# Reading a minibinder interface on a bacterial BFN domain

The starting design is a minibinder of 87 residues that meets its target, a bacterial BFN domain-containing protein, with two helices and the loop between them.

Target sequence: MNKTVIEVHVRAVLPTTGGCAVFIGNSDKVFIVYVDQTVGSAITMFMREMSKERPLTHDLMAHLMTAVGAHVERVIINDLKNATYYARMIIAAENELQQKKIIELDARPSDCIAMATQQKAPIYVSQEVWDEVEDMSDVLRKMEEEGLKPEIDPESEATEEE

Starting design: QRRREEEEYEARVRRAEREFKRGFAQMMEELQEEMRRNGLGPDFLVFDGGDDLTEEEREMRRRYFRMFQRYLRAFIEAYLRMLAALR

The two are predicted to dock like this:
């Protein structure tokens, strides 16, 4: 029995005064990770596929990866101890001879979530993280049922201007 | 007419969402003030990093994060009761 990981998806981002609460999970459980405001805003923009006038740092990273034939294949979030999370970014690269290489980088979990969301790469959490986190899916479900959204859809605003 | 009723309902929902964001921000300010009284910075809840935190500080992060989650649950339940009353 090797390593067990659970696939999760970013479900919502709730801005707060000190950062953002990111709801991450699947149909079985949703939990919250807290990220800084800058990264939380980036995740929100990537989730909504919003057009940006100025590229974010993560956009520049993605462009650089593309230039060298690489992309984020997946990210894995682990817990060291006492909710001190760390993450690995798994990068697939292919050279001009079609030789494939897998690169594993240690990276901040928040950056991994942002890059994975941007590139639509799967996000995994270890079984240890999954077992320790508090289930917040009831909170998310209640928010979604009442149509509560953290941000306003820009397309709705454009409709009123016509 | 139906379109006018839909617009009026959507306006009430948008106002409730603004009040929710304001009330939630106030709750977060109160939490951050308590953290500040204990010498903790505004990004203490951010789960990135913490390599330089002591075991006691990491346990304190867990305690404040559980408090945040409890407050969020209570706030969402109160907010939804308010929305139900708008119907």
């Amino acid at each position: 029995m090797n390593k067990t990981v659970i696939e999760v998806h970013v479900r919502a981002v709730l801005p707060t005064t000190g950062g953002c609460a990111v709801f991450i999970g699947n149909s079985d459980k949703v939990f919250i990770v807290y990220v800084d405001q800058t990264v939380g805003s980036a995740i929100t923009m990537f989730m909504r596929e919003m057009s940006k006038e100025r590229p974010l740092t993560h956009d520049l990273m993605a462009h650089l990866m593309t230039a060298v034939g690489a992309h984020v294949e997946r990210v894995i979030i682990n817990d060291l101890k006492n909710a001190t999370y760390y993450a690995r970014m798994i990068i697939a690269a292919e050279n001009e001879l079609q030789q494939k290489k897998i690169i594993e980088l240690d990276a901040r979990p928040s950056d991994c979530i942002a890059m994975a969301t941007q590139q639509k790469a799967p996000i995994y959490v270890s079984q240890e993280v999954w077992d320790e986190v508090e289930d917040m899916s009831d909170v998310l479900r209640k928010m979604e049922e009442e149509g509560l959204k953290p941000e306003i859809d820009p397309e709705s605003e454009a409709t009123e201007e016509e | 007419q139906r379109r006018r009723e839909e617009e009026e309902y959507e306006a009430r929902v948008r106002r409730a969402e603004r009040e929710f964001k304001r009330g939630f921000a106030q709750m977060m300010e109160e939490l951050q003030e308590e953290m500040r009284r204990n010498g903790l910075g505004p990004d203490f809840l951010v789960f990135d990093g913490g390599d330089d935190l002591t075991e006691e500080e990491r346990e304190m992060r867990r305690r404040y994060f559980r408090m945040f989650q409890r407050y969020l649950r209570a706030f969402i339940e109160a907010y939804l009761r308010m929305l139900a009353a708008l119907r």

The binder's first helix lays F20, F24 and M28 against the target's L148, L14 and T16. Its loop follows the target strand containing Y34, with binder F47 making a backbone hydrogen bond to that residue and binder D48 pairing with the target's R108. Its second helix sets F65, F68, L72 and I76 on a hydrophobic surface that includes the target's I32, V139 and M143, with charged pairs along the border.

All structures and binding changes here are computational predictions, not laboratory observations. Each trial edits the running best, which at first is the starting design.

## The helices and the interface rim

Trial 1 makes two edits, E to K at position 29 and R to Q at position 73. The computed result is essentially unaltered binding. Binder residue 29 goes from grazing the target's T17 to having no lasting contact. Binder Q73 still rests on the target's M136 and V139, but lacks the arginine's salt bridges to E134 and D138 and its hydrogen bond to the D135 backbone. Binder R70 picks up a salt bridge to target E134, which may compensate. Neither edit is kept.

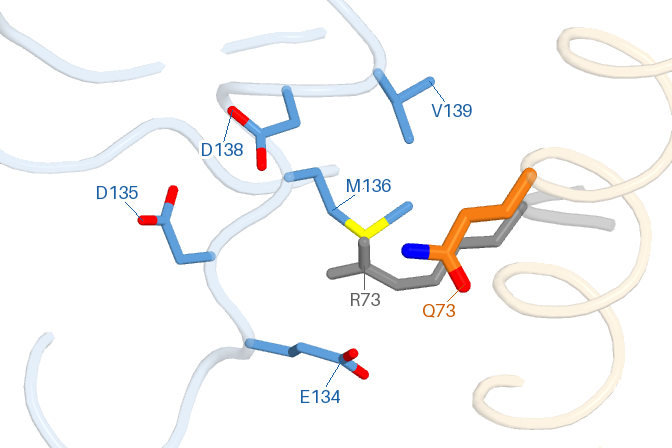
R to Q at position 73 near the target's E134, M136, D138 and V139, with the old side chain gray, the new one orange and target residues blue. Here and below, any dashes link polar atoms that lie close in one sampled model; the description keeps to bonds found in a majority of the models.

Trial 2 changes F to L at position 24, in the first helix. For this binder, association with the target is predicted to be favored over the running best. The phenylalanine touches the target's L14 and T16, and the leucine here touches only L14. However, binder F20 now also reaches target L14, and binder Q32 hydrogen-bonds to the target's T17 backbone, although binder V46 loses touch with target D36. The smaller hydrophobic side chain may let the helix settle more comfortably. This design becomes the running best.

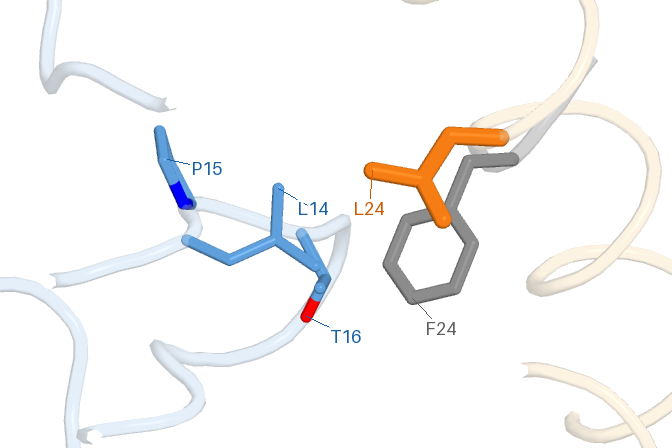
F to L at position 24, beside the target's L14, P15 and T16.

Trial 3 changes L to R at position 83, late in the second helix. The edit is predicted to leave binding about the same. The leucine only brushes the target's E146, while the arginine forms a salt bridge with it. Charge pairs at an interface's edge compete with water, which may be why this one adds so little. The leucine stays.

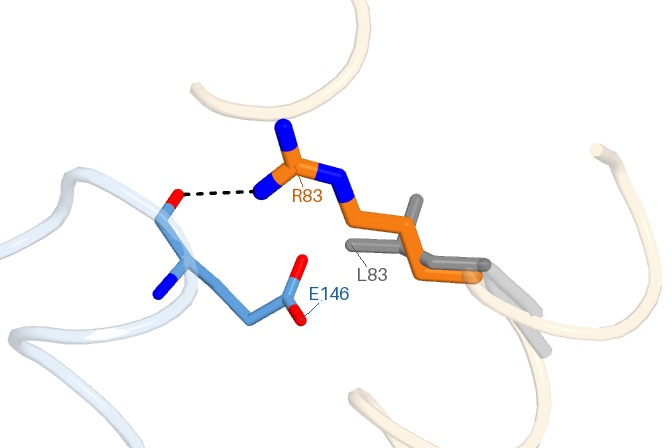
L to R at position 83, with the target's E146.

Trial 4 changes E to D at position 77, and computed binding is essentially unaltered. Both acids form a salt bridge with the target's K142, whose long, flexible side chain can presumably accommodate a shorter partner. The edit is not carried forward.

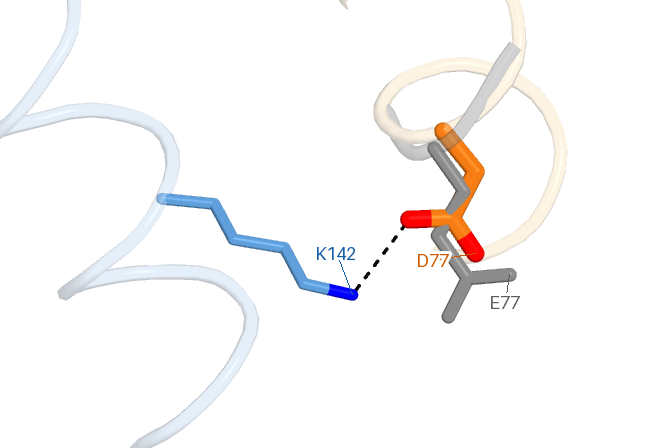
E to D at position 77, with the target's K142.

## The face of the second helix

Trial 5 combines R to E at position 61 with F to Y at position 65. Predicted association is strongly disfavored relative to the running best. Binder R61 lightly touches the target's A83 and T84, whereas the glutamate finds no stable partner. Binder F65 lies against target I32, and the tyrosine instead hydrogen-bonds to that residue's backbone. The binder shifts, losing its Q32 and R58 hydrogen bonds to the target's T17 and T84, and its F68 contact with target A21. Accommodating a hydroxyl in a hydrophobic spot could force this movement, but the charge reversal may also contribute. Both edits are dropped.

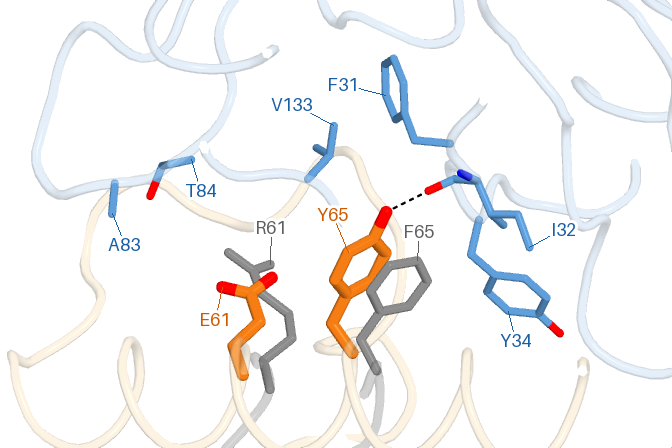
F to Y at position 65 and R to E at position 61, near the target's I32, Y34, A83 and T84.

Trial 6 changes L to W at position 80, which is predicted to leave binding roughly unchanged. The leucine sits against the target's K142 and E146. The tryptophan keeps the K142 contact and trades the other for a hydrogen bond to target E145. This polar border seems to have room for a large ring without rewarding it, and the running best stands.

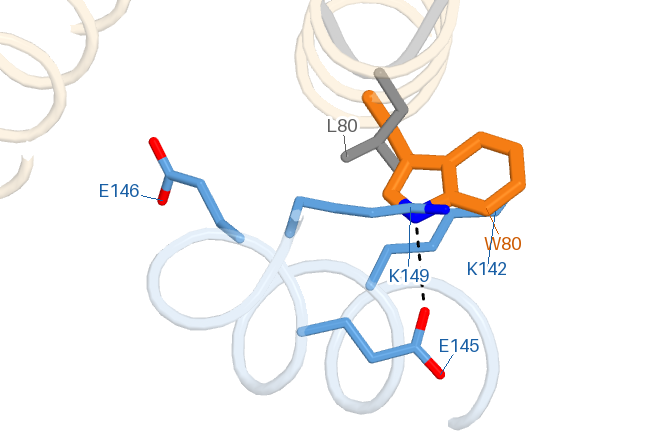
L to W at position 80, among the target's K142, E145, E146 and K149.

Trial 7 pairs A to N at position 25 with L to V at position 72. The computed result is weaker binding. Where the alanine only skims the target's T17, the asparagine touches T16 and hydrogen-bonds to T17. Meanwhile, binder L72 spans the target's L14 and V139, but the shorter valine reaches neither and merely grazes I32. Lost hydrophobic packing probably outweighs the new polar contacts, though the edits are not tested separately. Neither is kept.

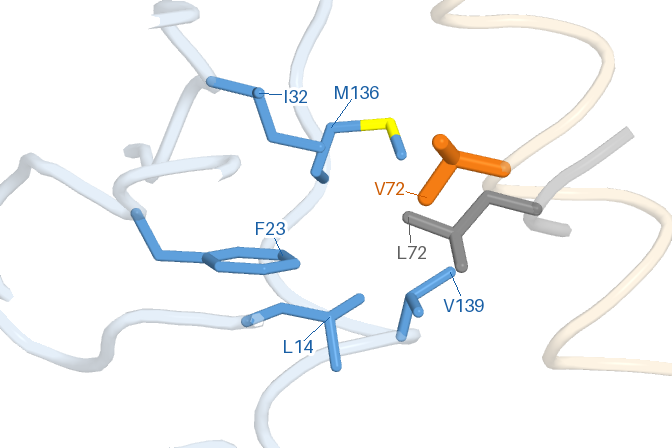
L to V at position 72, surrounded by the target's L14, F23, I32, M136 and V139.

Trial 8 changes L to Y at position 72 and R to K at position 87. Predicted association is far less favorable than for the running best. No reliable bound arrangement emerges, so there are no new contacts to inspect. The last binder residue, R87, pairs with target E146 in the running best, and lysine preserves its charge. The likelier cause is the bulky, polar-tipped tyrosine between the target's L14 and V139. Together with the valine result, this suggests a close-fitting site suited to leucine. Both edits are discarded.

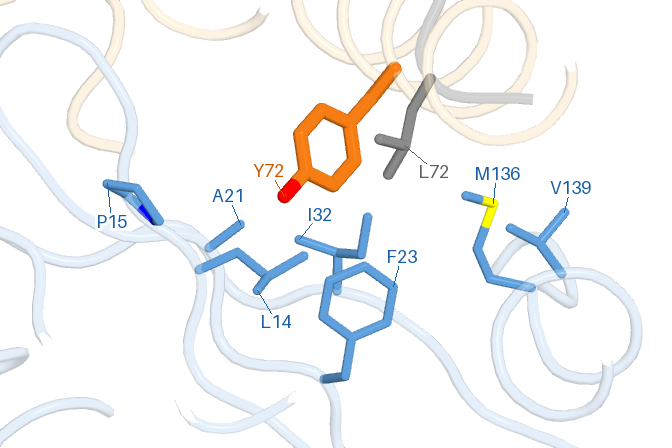
L to Y at position 72, with the target's L14, A21, F23, I32, M136 and V139.

Trial 9 changes L to V at position 80, with no appreciable change predicted in binding. The valine keeps the contact with target E146 and loses the one with K142, while binder L83 moves against E146. Since valine, leucine and tryptophan fare alike, size seems to matter little here. The edit is not adopted.

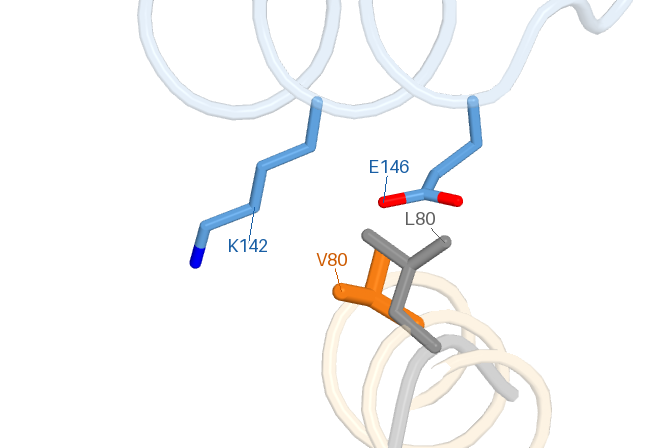
L to V at position 80, beside the target's K142 and E146.

## The loop and the target's strands

Trial 10 changes R to V at position 62, in the part of the second helix facing the target's N82 and A83. Computed binding is about the same. The valine makes firmer contact with target A83 than the arginine does, but binder R58 loses its hydrogen bond to target T84. These small changes may cancel, and the running best is retained.

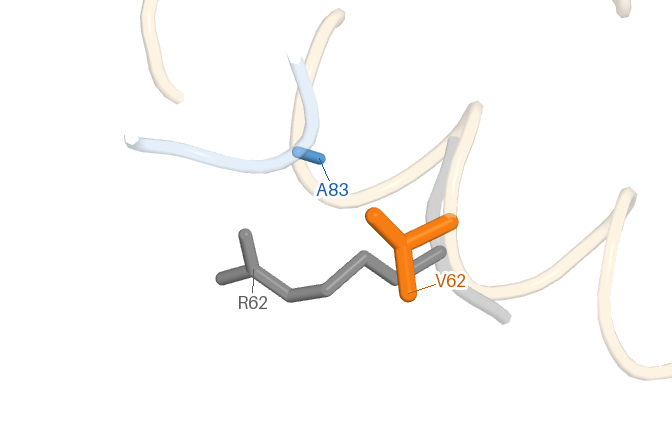
R to V at position 62, with the target's A83.

Trial 11 changes R to K at position 58, and predicted association is on par with the running best. The lysine keeps the positive charge and the contact with target N82, but not the hydrogen bond to T84. That bond appears dispensable. The edit is not kept.

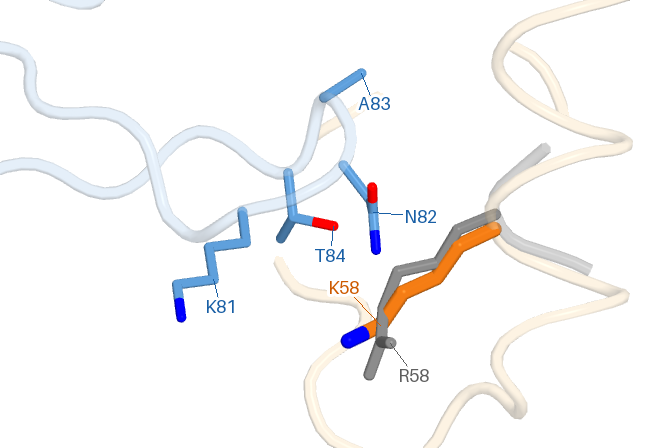
R to K at position 58, near the target's K81, N82, A83 and T84.

Trial 12 edits the loop, with V to I at position 46 and F to N at position 47. The pair is predicted to strengthen binding. Binder V46 touches only the target's V35, while the larger isoleucine covers Y34, V35 and D36. The asparagine gives up the phenylalanine's contacts with target V33 and P109, but still lies against Y85 and keeps the backbone hydrogen bond to Y34. It adds backbone pairing with target Y85 and further hydrogen bonds to the backbones of Y34 and A83. Binder G49 also pairs with the target's Y85 backbone.

A small amide can satisfy exposed backbone groups as a phenyl ring cannot, and may let the loop draw closer to the strands. The gain cannot be assigned to either edit alone. Both enter the new running best.

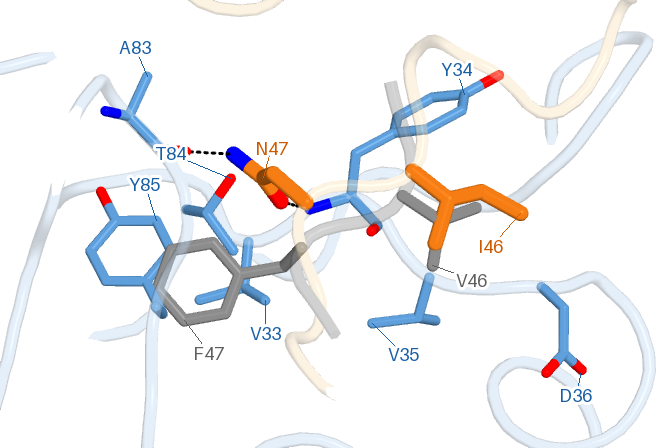
F to N at position 47 and V to I at position 46, along the target's V33, Y34, V35, D36, A83 and Y85.

## Edge positions and the strand surface

Trial 13 revisits L to R at position 83, now with the edited loop. Computed binding is again essentially unaltered. This time the arginine, like the leucine, hardly reaches the target's E146, so the salt bridge seen earlier looks neither dependable nor important. The leucine remains.

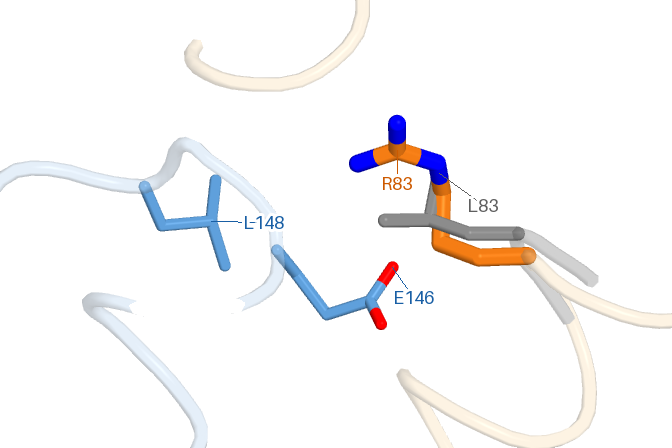
L to R at position 83, near the target's E146 and L148.

Trial 14 changes A to E at position 25, and predicted association is level with the running best. Both side chains make only glancing contact with the target's T17, so the added charge probably stays in water. The edit is not carried forward.

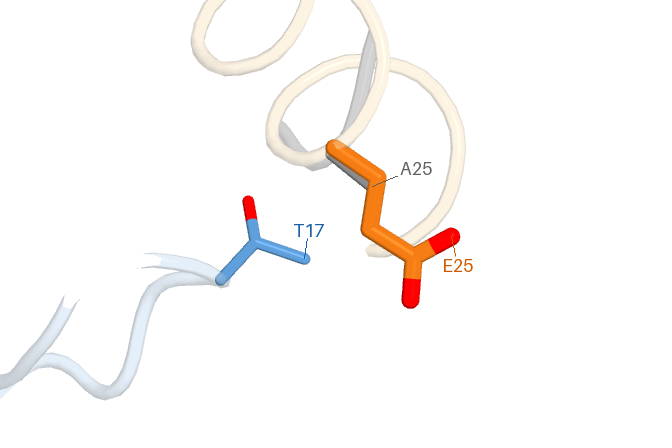
A to E at position 25, with the target's T17.

Trial 15 combines I to N at position 46 with Q to F at position 69. These edits are predicted to weaken binding. The asparagine touches only target V35, losing the isoleucine's coverage of Y34 and D36. The phenylalanine still contacts the target's E134 and M136 and also reaches I32, but cannot make the glutamine's hydrogen bond to E134. Binder F65 and F68 both lose contact with target I32, as though the new ring displaces them, and binder R73 leaves target V139. Either edit could be responsible, and both are dropped.

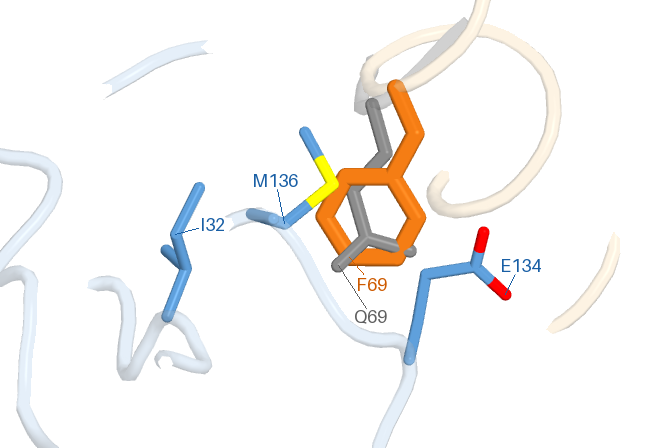
Q to F at position 69, beside the target's I32, E134 and M136.

## What the target asks of a binder

The best design overall comes from trial 12 and is predicted to bind more tightly than the start. It carries F to L at position 24, V to I at position 46 and F to N at position 47.

Final design: QRRREEEEYEARVRRAEREFKRGLAQMMEELQEEMRRNGLGPDFLINDGGDDLTEEEREMRRRYFRMFQRYLRAFIEAYLRMLAALR

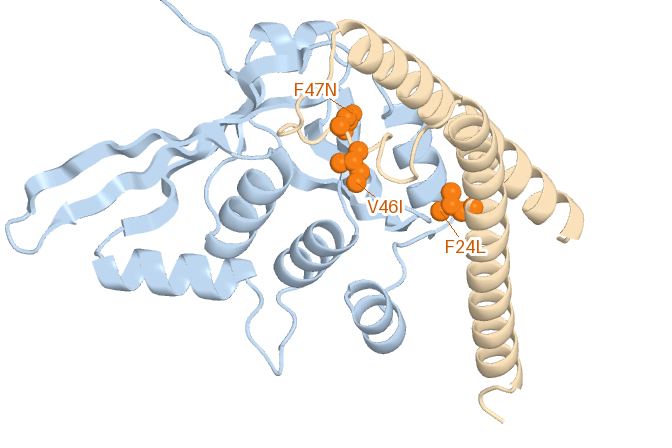
The whole final complex, with the target pale blue, the binder pale orange and the side chains that differ from the start as orange spheres.

The predictions favor a binder loop that hydrogen-bonds to the backbones of the target's Y34 and Y85. In this design, binder I46 supplies hydrophobic cover and the small, polar N47 works alongside G49. Binder D48, never varied, holds the target's R108 and S110.

On the helices, they favor hydrophobic side chains that fit the space. Leucine is preferred to phenylalanine at binder position 24, against the target's L14 and T16. Binder F65 and F68 cover target I32, L72 meets V139, and I76 meets M143, with polar Q69 bonding to E134 at the border. Binder positions 25, 58, 62, 77, 80 and 83 are more forgiving, and the new rim salt bridge and hydrogen bond at 83 and 80 bring no clear predicted gain.

The edits to treat warily are shrinking or enlarging binder L72, adding a hydroxyl at 65 or an acid at 61, making 46 polar, and putting a ring at 69. Each was tried alongside another edit, so the individual blame is uncertain. Taken together, the predictions favor preserving the hydrophobic fit around the target's L14, I32 and V139 while satisfying the exposed backbone of its strands.